# Side-chain changes in a minibinder against desulfoferrodoxin

The target is bacterial desulfoferrodoxin.

Target sequence: MPERLQVYKCEVCGNIVEVLNGGIGELVCCNQDMKLMSENTVDAAKEKHVPVIEKIDGGYKVKVGAVAHPMEEKHYIQWIELLADDKCYTQFLKPGQAPEAVFLIEAAKVVAREYCNIHGHWKAEN

Starting binder sequence: GRRAPLRVRSVREIARRPNGRDFEITLEDGPPLRAVAPRPRSPDATSVPIAFRYEQGGQLVAAIAPFPVTLATFDRTTADDIRRVFEDFLRR

In silico complex, binder last:
Amino acid sequence: MPERLQVYKCEVCGNIVEVLNGGIGELVCCNQDMKLMSENTVDAAKEKHVPVIEKIDGGYKVKVGAVAHPMEEKHYIQWIELLADDKCYTQFLKPGQAPEAVFLIEAAKVVAREYCNIHGHWKAEN
Amino acid sequence: GRRAPLRVRSVREIARRPNGRDFEITLEDGPPLRAVAPRPRSPDATSVPIAFRYEQGGQLVAAIAPFPVTLATFDRTTADDIRRVFEDFLRR
């Protein structure tokens, strides 16, 4: 059953959705079940994929990762998220941009997530 | 840092389904946003998480706020109730 904040992908057309509210049904696209993109489950370079959360004045800076991830047309970080309390902030990125985002929020505990178009979904927390 | 406050102009119901109700929130400045109110699934439930999506500072924000309601009272929810929930949420 889908749960809030889960990310699903259609492996046929590439549609990606993030769940706002969990129901009891199945997510279907292109006549097949969408794939759940679980965080930190792909065997790939952790130093380039695990987000790094940096406290700054007035918020957080999130970098992907400790070693900067490629930001190329065919291989890039599509977005960075910051989860704080009951809000999820999403910064979409494009090839050529630095793999980072700034979130101006005042929360002590945060979780950062990022989605790589090749290597899937990754998270870290402070 | 500070962000410019979101100000609500109006709220209206735009869909009613067996599993929930959808509302559109029109802002004074910015694109309209959707509020999704799921129907309580249990007679024991005393609230549901209303989901909002909006843009602020060039970022997409997806948020939830608790809405006190029961299975018996859910269909009496008004657009003004949704407005109050969202406005209270924004003050946090």
């Amino acid at each position: 059953m889908p749960e809030r904040l889960q990310v699903y992908k259609c492996e046929v057309c590439g549609n990606i959705v993030e769940v706002l509210n969990g129901g009891i049904g199945e997510l279907v696209c292109c006549n097949q079940d969408m794939k759940l993109m679980s965080e930190n489950t792909v065997d790939a370079a952790k130093e380039k994929h695990v987000p790094v959360i940096e406290k700054i004045d007035g918020g957080y800076k999130v970098k992907v990762g400790a070693v900067a991830h490629p930001m190329e047309e065919k291989h890039y970080i599509q977005w960075i998220e910051l989860l704080a309390d009951d809000k999820c902030y999403t910064q979409f990125l494009k090839p050529g941009q630095a793999p980072e985002a700034v979130f101006l929020i005042e929360a002590a505990k945060v979780v950062a997530r990022e989605y790589c178009n090749i290597h899937g979904h990754w998270k870290a927390e402070n | 840092g500070r962000r410019a406050p979101l100000r609500v102009r109006s709220v209206r119901e735009i869909a009613r389904r067996p599993n929930g109700r959808d509302f559109e929130i029109t802002l004074e400045d910015g694109p309209p946003l959707r509020a999704v109110a799921p129907r309580p699934r249990s007679p024991d439930a005393t609230s549901v998480p209303i989901a909002f999506r909006y843009e602020q500072g060039g970022q997409l924000v997806a948020a939830i706020a608790p809405f006190p309601v029961t299975l018996a009272t859910f269909d009496r929810t008004t657009a003004d109730d949704i407005r109050r929930v969202f406005e209270d949420f924004l003050r946090r």

Every structure here is a prediction, and all binding outcomes are inferred from those models rather than measured.

## Step 1: A51W

A51W makes the modelled interaction far weaker than in the starting design. A51, on binder strand 4, only grazes the target's L20, and with tryptophan there the binder can no longer be placed reliably on the target. A light contact need not mean there is an empty pocket nearby, and the indole probably needs more room than this site has. The starting design stays.

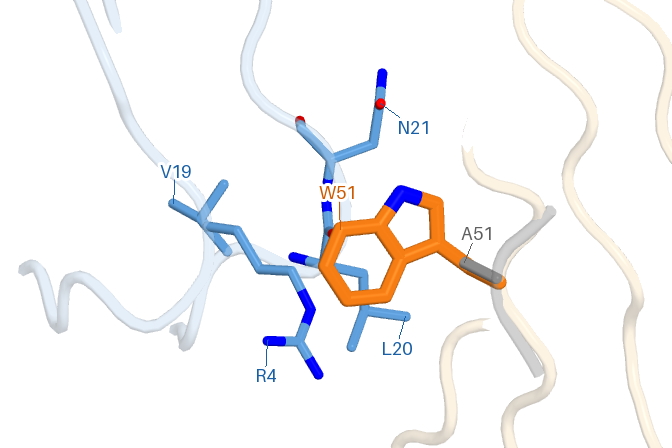
A51W is overlaid on the earlier pose, with the old side chain in gray, the new one in orange, and target residues R4, V19, L20 and N21 in blue. These views use one predicted model apiece and draw its polar contacts as dashes; some don't hold up in repeat predictions, and the text doesn't count them.

## Step 2: F89Y

With F89Y, predicted affinity falls sharply. F89 sits on binder helix 2 and rests against the target's K87, whereas the tyrosine variant has no dependable bound model. Tyrosine adds only a hydroxyl, so the tip of the ring may lie where extra length or polarity is hard to accommodate. The change is dropped.

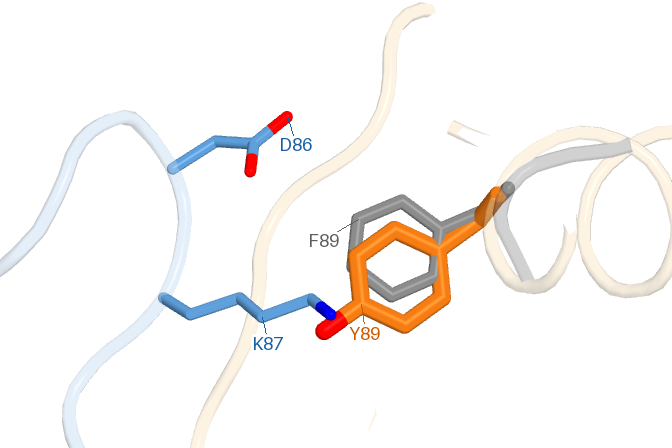
F89Y is shown on the earlier pose beside target residues D86 and K87.

## Step 3: Q59Y

Q59Y ranks far worse than the starting design. From binder strand 5, Q59 hydrogen-bonds to the target's Q91 and the backbone of V102, while lying against Q91 and F103. Tyrosine leaves the binding mode uncertain. Glutamine's flexible chain ends in an amide with separate donor and acceptor groups, an arrangement a rigid phenol probably cannot reproduce. Q59 stays.

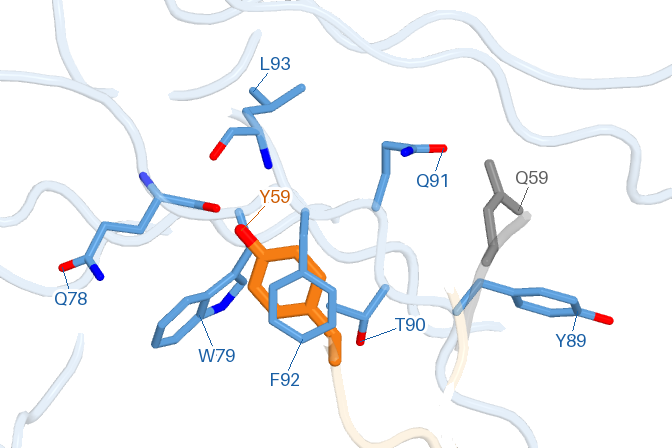
Q59Y is overlaid on the earlier pose among target residues including Y89, T90, Q91 and F92.

## Step 4: A62S

Predicted affinity increases with A62S. On binder strand 5, A62 pairs backbone to backbone with the target's C88. Serine keeps that bond and also hydrogen-bonds to the target's R4 through both its side chain and its backbone. A hydroxyl offers the arginine a polar partner with very little added bulk, which likely explains the gain. This variant becomes the best design so far.

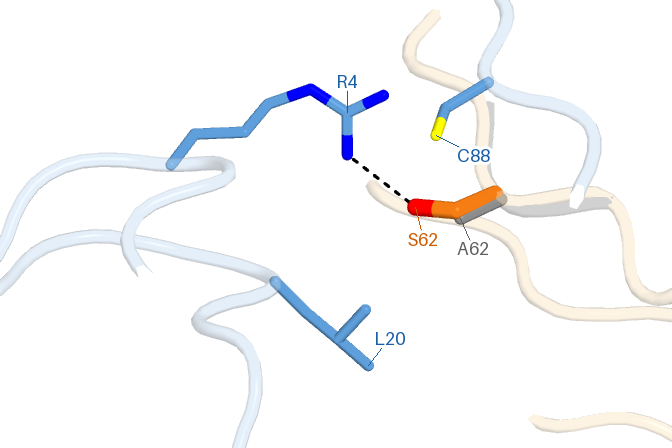
A62S is shown with target residues R4, L20 and C88.

## Step 5: V61E

V61E is expected to reduce affinity greatly. V61, also on binder strand 5, lies against the target's Y89, and no convincing complex emerges with glutamate. Valine favors strand geometry and gives the aromatic ring a nonpolar surface. Glutamate probably weakens both features while putting a charge where water has limited access. Valine is retained.

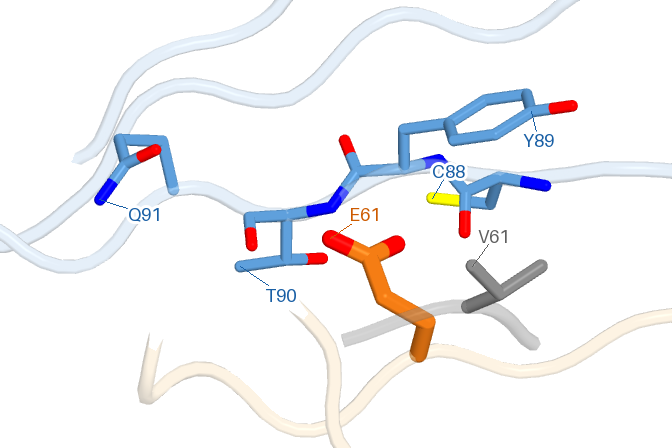
V61E is placed on the earlier pose alongside target residues C88, Y89, T90 and Q91.

## Step 6: R53W

The modelled interaction gets much weaker with R53W. R53 reaches from binder strand 4 to the target's L20, a nonpolar contact that arginine can make with its hydrocarbon stem. The tryptophan variant has no trustworthy placement. Although hydrophobic, its broad, rigid ring may not fit where a flexible chain does. The change is discarded.

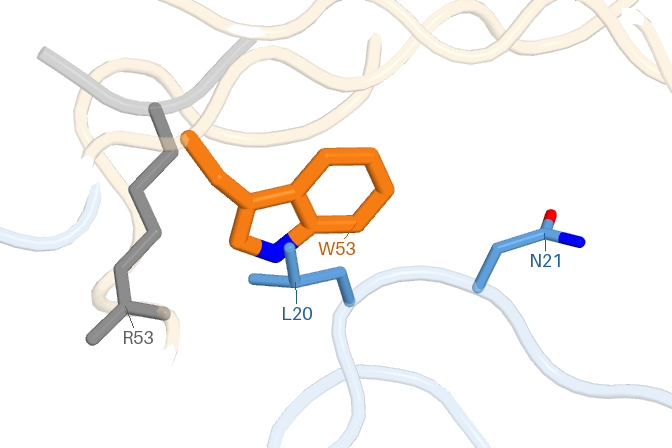
R53W is overlaid on the earlier pose near target residues L20 and N21.

## Step 7: A63K

A63K brings a large decrease in predicted affinity. A63, on binder strand 5, sits against the target's K87, and with lysine the bound arrangement becomes too uncertain to read. A long, positive side chain beside another lysine could cause crowding, repulsion or both. The best design so far still carries only A62S.

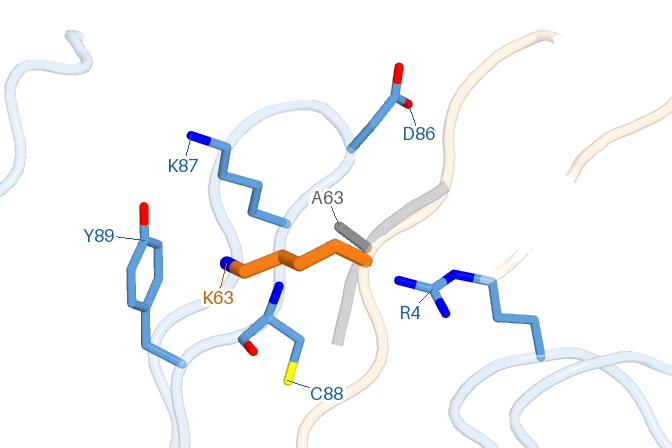
A63K is shown on the earlier pose with target residues including R4, D86 and K87.

## Step 8: G58D

G58D leaves predicted affinity about the same. This binder loop position only brushes the target's Q91, whether it holds glycine or aspartate, so the carboxylate seems to find no useful partner. Elsewhere, the binder's R3 loses its hydrogen bond to the backbone of target L104, with no evident net cost. The change is not carried forward.

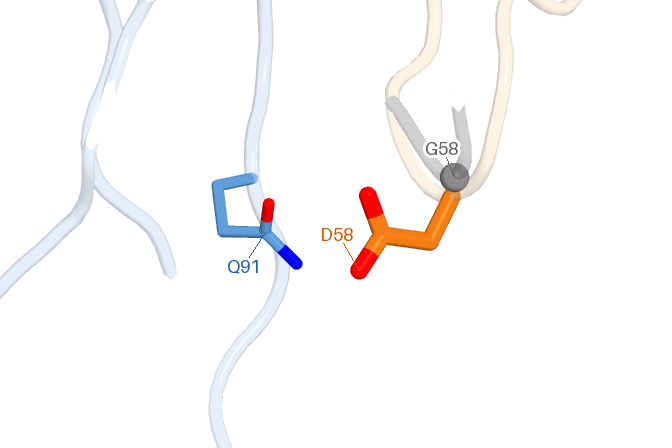
G58D is shown beside target residue Q91.

## Step 9: I64K

I64K ranks worse than the best design so far. I64, on binder strand 5, nestles against the target's R4 and D86 and shares a main-chain hydrogen bond with D86. Lysine preserves that bond but loses the packing, and it forms no salt bridge with D86 in return. Isoleucine's branched, nonpolar surface appears to matter in its own right, and I64 stays.

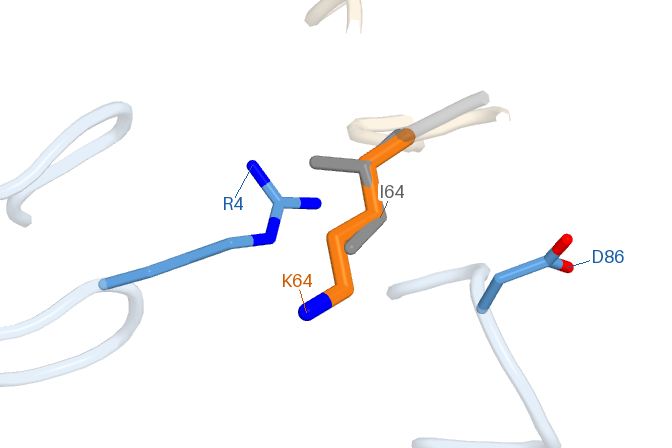
I64K is shown with target residues R4 and D86.

## Step 10: S62W

Predicted affinity falls steeply with S62W. The binder's S62 hydrogen-bonds to the target's R4 and pairs with the backbone of C88, while tryptophan yields no reliable complex. Since alanine and serine both fit, size is the likely problem: an indole could push the paired strands apart, besides removing the hydroxyl. Serine is kept.

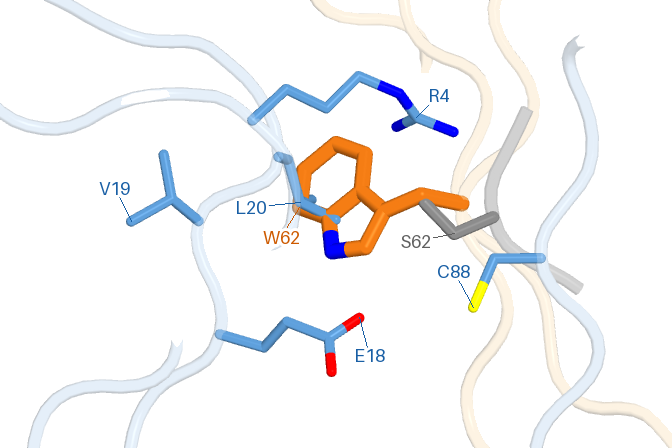
S62W is overlaid on the earlier pose among target residues R4, E18, V19, L20 and C88.

## Step 11: R3V

R3V ranks about level with the best design so far. R3, in the binder's N-terminal loop, hydrogen-bonds to the backbone of target L104, and valine makes no lasting contact with the target. As in step 8, that bond looks dispensable, perhaps because a loop near the chain end pays for it in lost mobility. The change is not adopted.

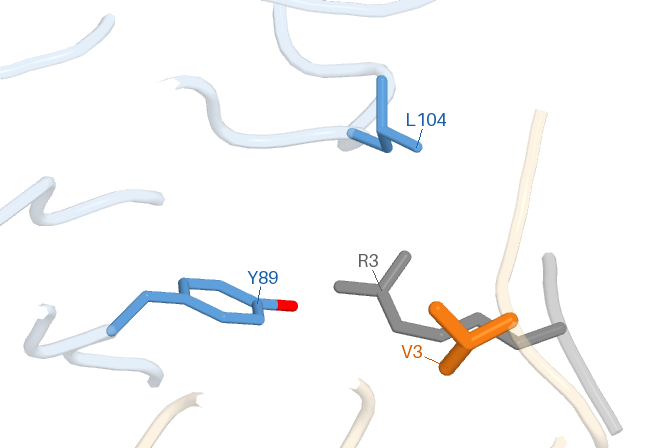
R3V is shown with target residues Y89 and L104.

## Step 12: F89V

The modelled interaction gets stronger with F89V. On binder helix 2, phenylalanine's packing against the target's K87 gives way to a hydrogen bond from the V89 backbone to that lysine. Binder V61 also gains contact with K87, while binder A63 loses it and binder I64 stops packing against target D86.

A smaller side chain may let the helix and K87 settle together differently, which would also fit the poor result with the larger tyrosine. The best design so far is now A62S/F89V.

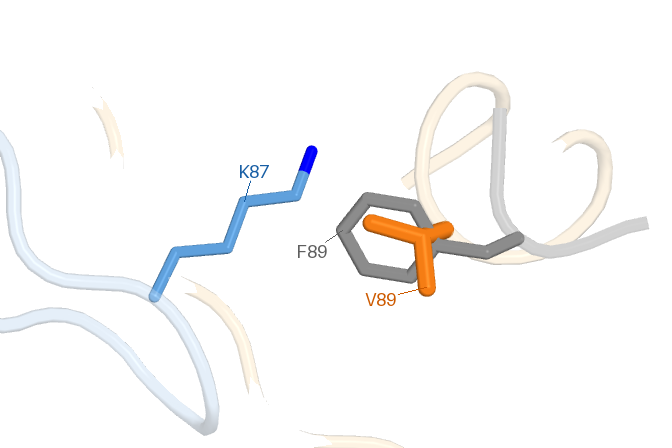
F89V is shown next to target residue K87.

## Step 13: V36F

V36F has little effect on predicted affinity. Position 36 lies on binder strand 3, where neither valine nor phenylalanine keeps a contact with the target. The larger ring is tolerated, but its extra hydrophobic surface apparently has nothing on the target to cover. V36 remains.

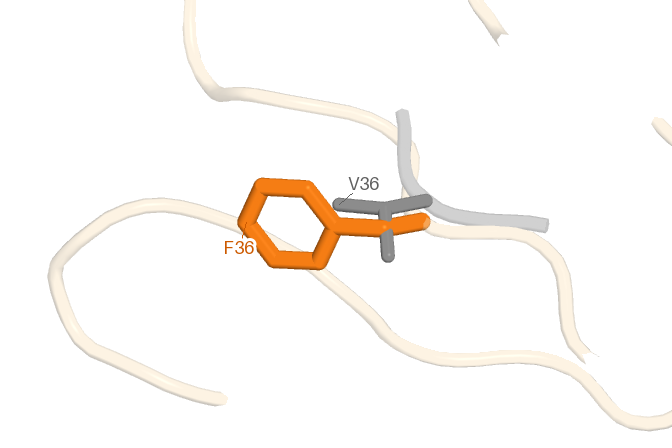
V36F is shown with no target residue close enough to be drawn.

## Step 14: R3S

With R3S, the modelled interaction is essentially unchanged. In the best design so far, the binder's loop residue R3 now lies near the target's K87, placing positive charges together. Serine removes that pairing and makes no persistent contact of its own. Any repulsion is probably mild, perhaps screened by water, and R3 stays in place.

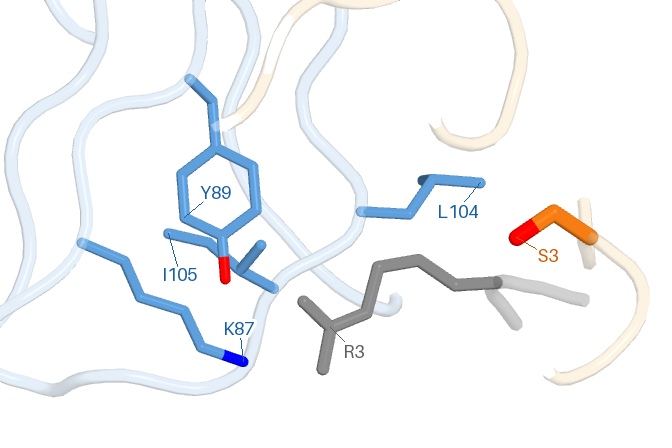
R3S is shown with target residues K87, Y89, L104 and I105.

## Step 15: G58T

Predicted affinity decreases with G58T. Where glycine in this binder loop hardly reaches the target's Q91, threonine hydrogen-bonds to it. Binder Y54 also gains a hydrogen bond to target K87, and binder Q59 and I64 gain packing against target T90 and D86, respectively.

These added contacts do not explain the result. One possibility is that the loop needs a backbone shape that glycine and aspartate adopt more easily than beta-branched threonine. G58 is kept.

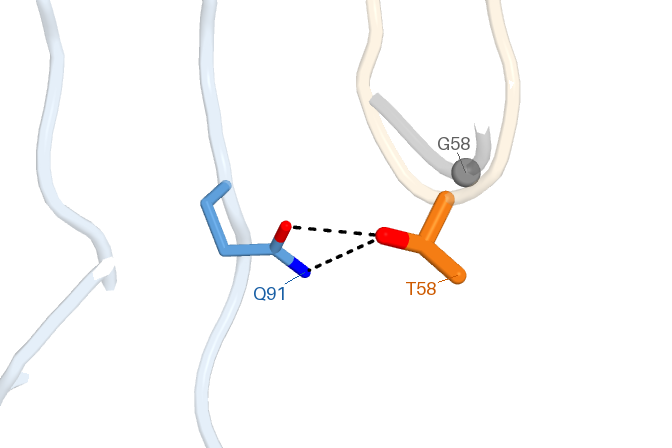
G58T is shown beside target residue Q91.

## Step 16: I64G

I64G ranks far worse than the best design so far. The binder's I64 leans on the target's R4 and pairs with the backbone of D86, but the glycine variant has no well-defined place on the target. Glycine removes the side chain and probably loosens strand 5 as well. That could explain why it fares worse than lysine, which held on to the backbone bond. The change is dropped.

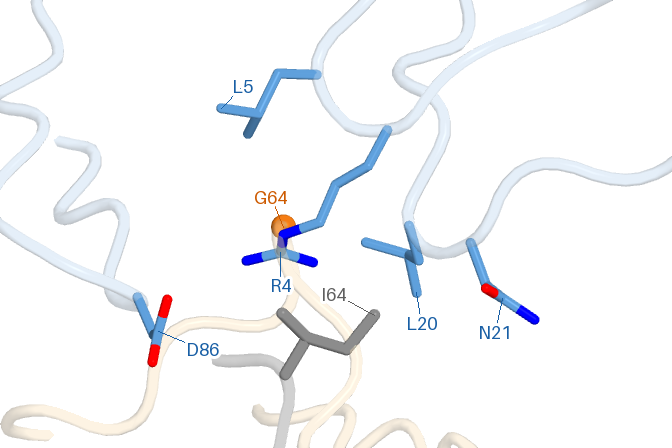
I64G is placed on the earlier pose with target residues R4, L5, L20, N21 and D86.

## Step 17: R53M

Predicted affinity holds about steady with R53M. Methionine on binder strand 4 meets the target's L20, just as arginine does. Together with the tryptophan result, this suggests that the site suits a slim, flexible side chain and does not depend on positive charge. With no clear gain, R53 stays.

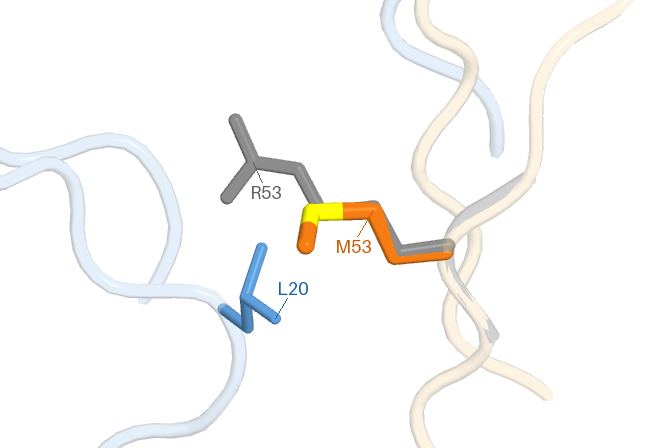
R53M is shown next to target residue L20.

## Step 18: L33A

L33A is expected to enhance affinity. Neither leucine nor alanine at this position on binder strand 3 makes a sustained target contact, although binder I64 regains its packing against target D86. The effect may be indirect, through a small adjustment of the binder's fold. The contacts cannot settle this, since the same packing also returned with G58T. The best design so far becomes L33A/A62S/F89V.

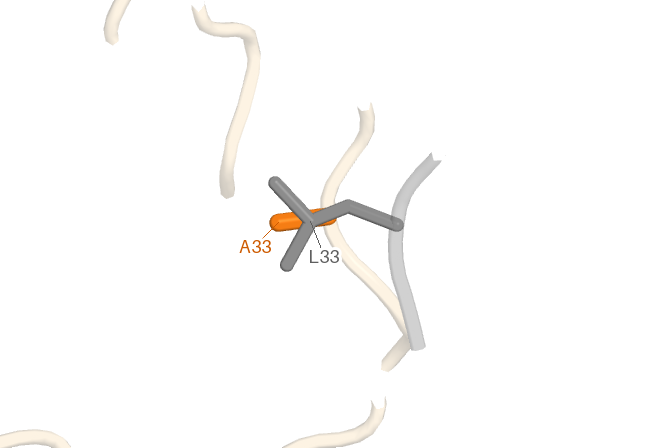
L33A is shown with no target residue near enough to appear.

## Step 19: R2V

R2V makes no clear difference to the ranking. In the binder's N-terminal loop, both arginine and valine only skim the target's L104, so side-chain identity seems to matter little. Elsewhere, binder R41 gains a hydrogen bond to the backbone of target G22, without a net predicted benefit. The change is left out.

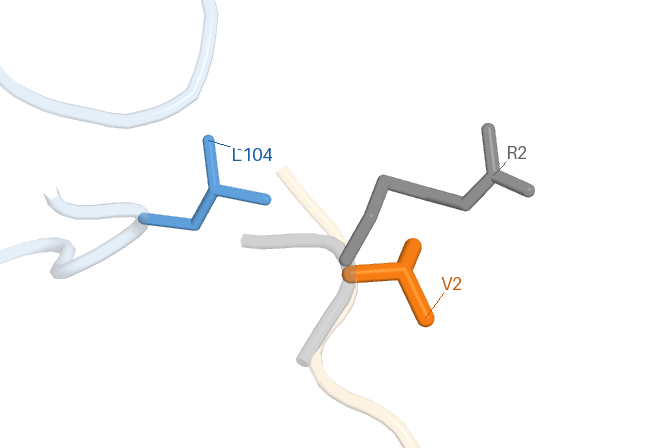
R2V is shown with target residue L104.

## The final design

The best design overall carries L33A/A62S/F89V. It ranks far better than the start, and its interface is predicted with confidence.

Final binder sequence: GRRAPLRVRSVREIARRPNGRDFEITLEDGPPARAVAPRPRSPDATSVPIAFRYEQGGQLVSAIAPFPVTLATFDRTTADDIRRVFEDVLRR

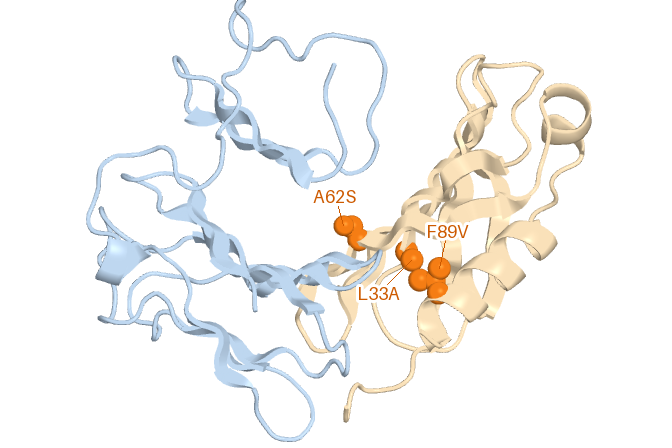
The whole final complex is shown with the target in pale blue, the binder in pale orange, and the side chains that differ from the start as orange spheres.

## What this target wants from a binder

The predictions favor an interface built on strand pairing, with binder L60, S62 and I64 bonding backbone to backbone with target T90, C88 and D86, respectively. Along that binder strand, they favor glutamine at 59 for target Q91, V102 and F103, and nonpolar valine at 61 against target K87 and Y89. Position 62 does best with a small hydroxyl side chain that reaches target R4, and position 64 with a branched hydrophobic one against target R4 and D86. Alanine is preferred to lysine at 63. Binder L60 also covers target F92, though no alternative is tested there.

Around this strand, the models favor a flexible chain such as arginine or methionine at binder position 53 against target L20. At binder position 89 they prefer valine to an aromatic ring, with its backbone bonding to target K87. The final model also has binder R41 against target I24, and binder R92 forming a salt bridge with target D86 and bonding through its backbone to K87, but neither position is varied. Alanine at binder position 33 is favored without any steady target contact, while the changes tried at 2, 3 and 36 matter little.

The predictions argue against tryptophan at binder positions 51, 53 and 62, tyrosine at 59 and 89, glutamate at 61, lysine at 63 and 64, glycine at 64, and threonine at 58. They favor keeping the paired strand intact and closely fitted, without added bulk or charge along it.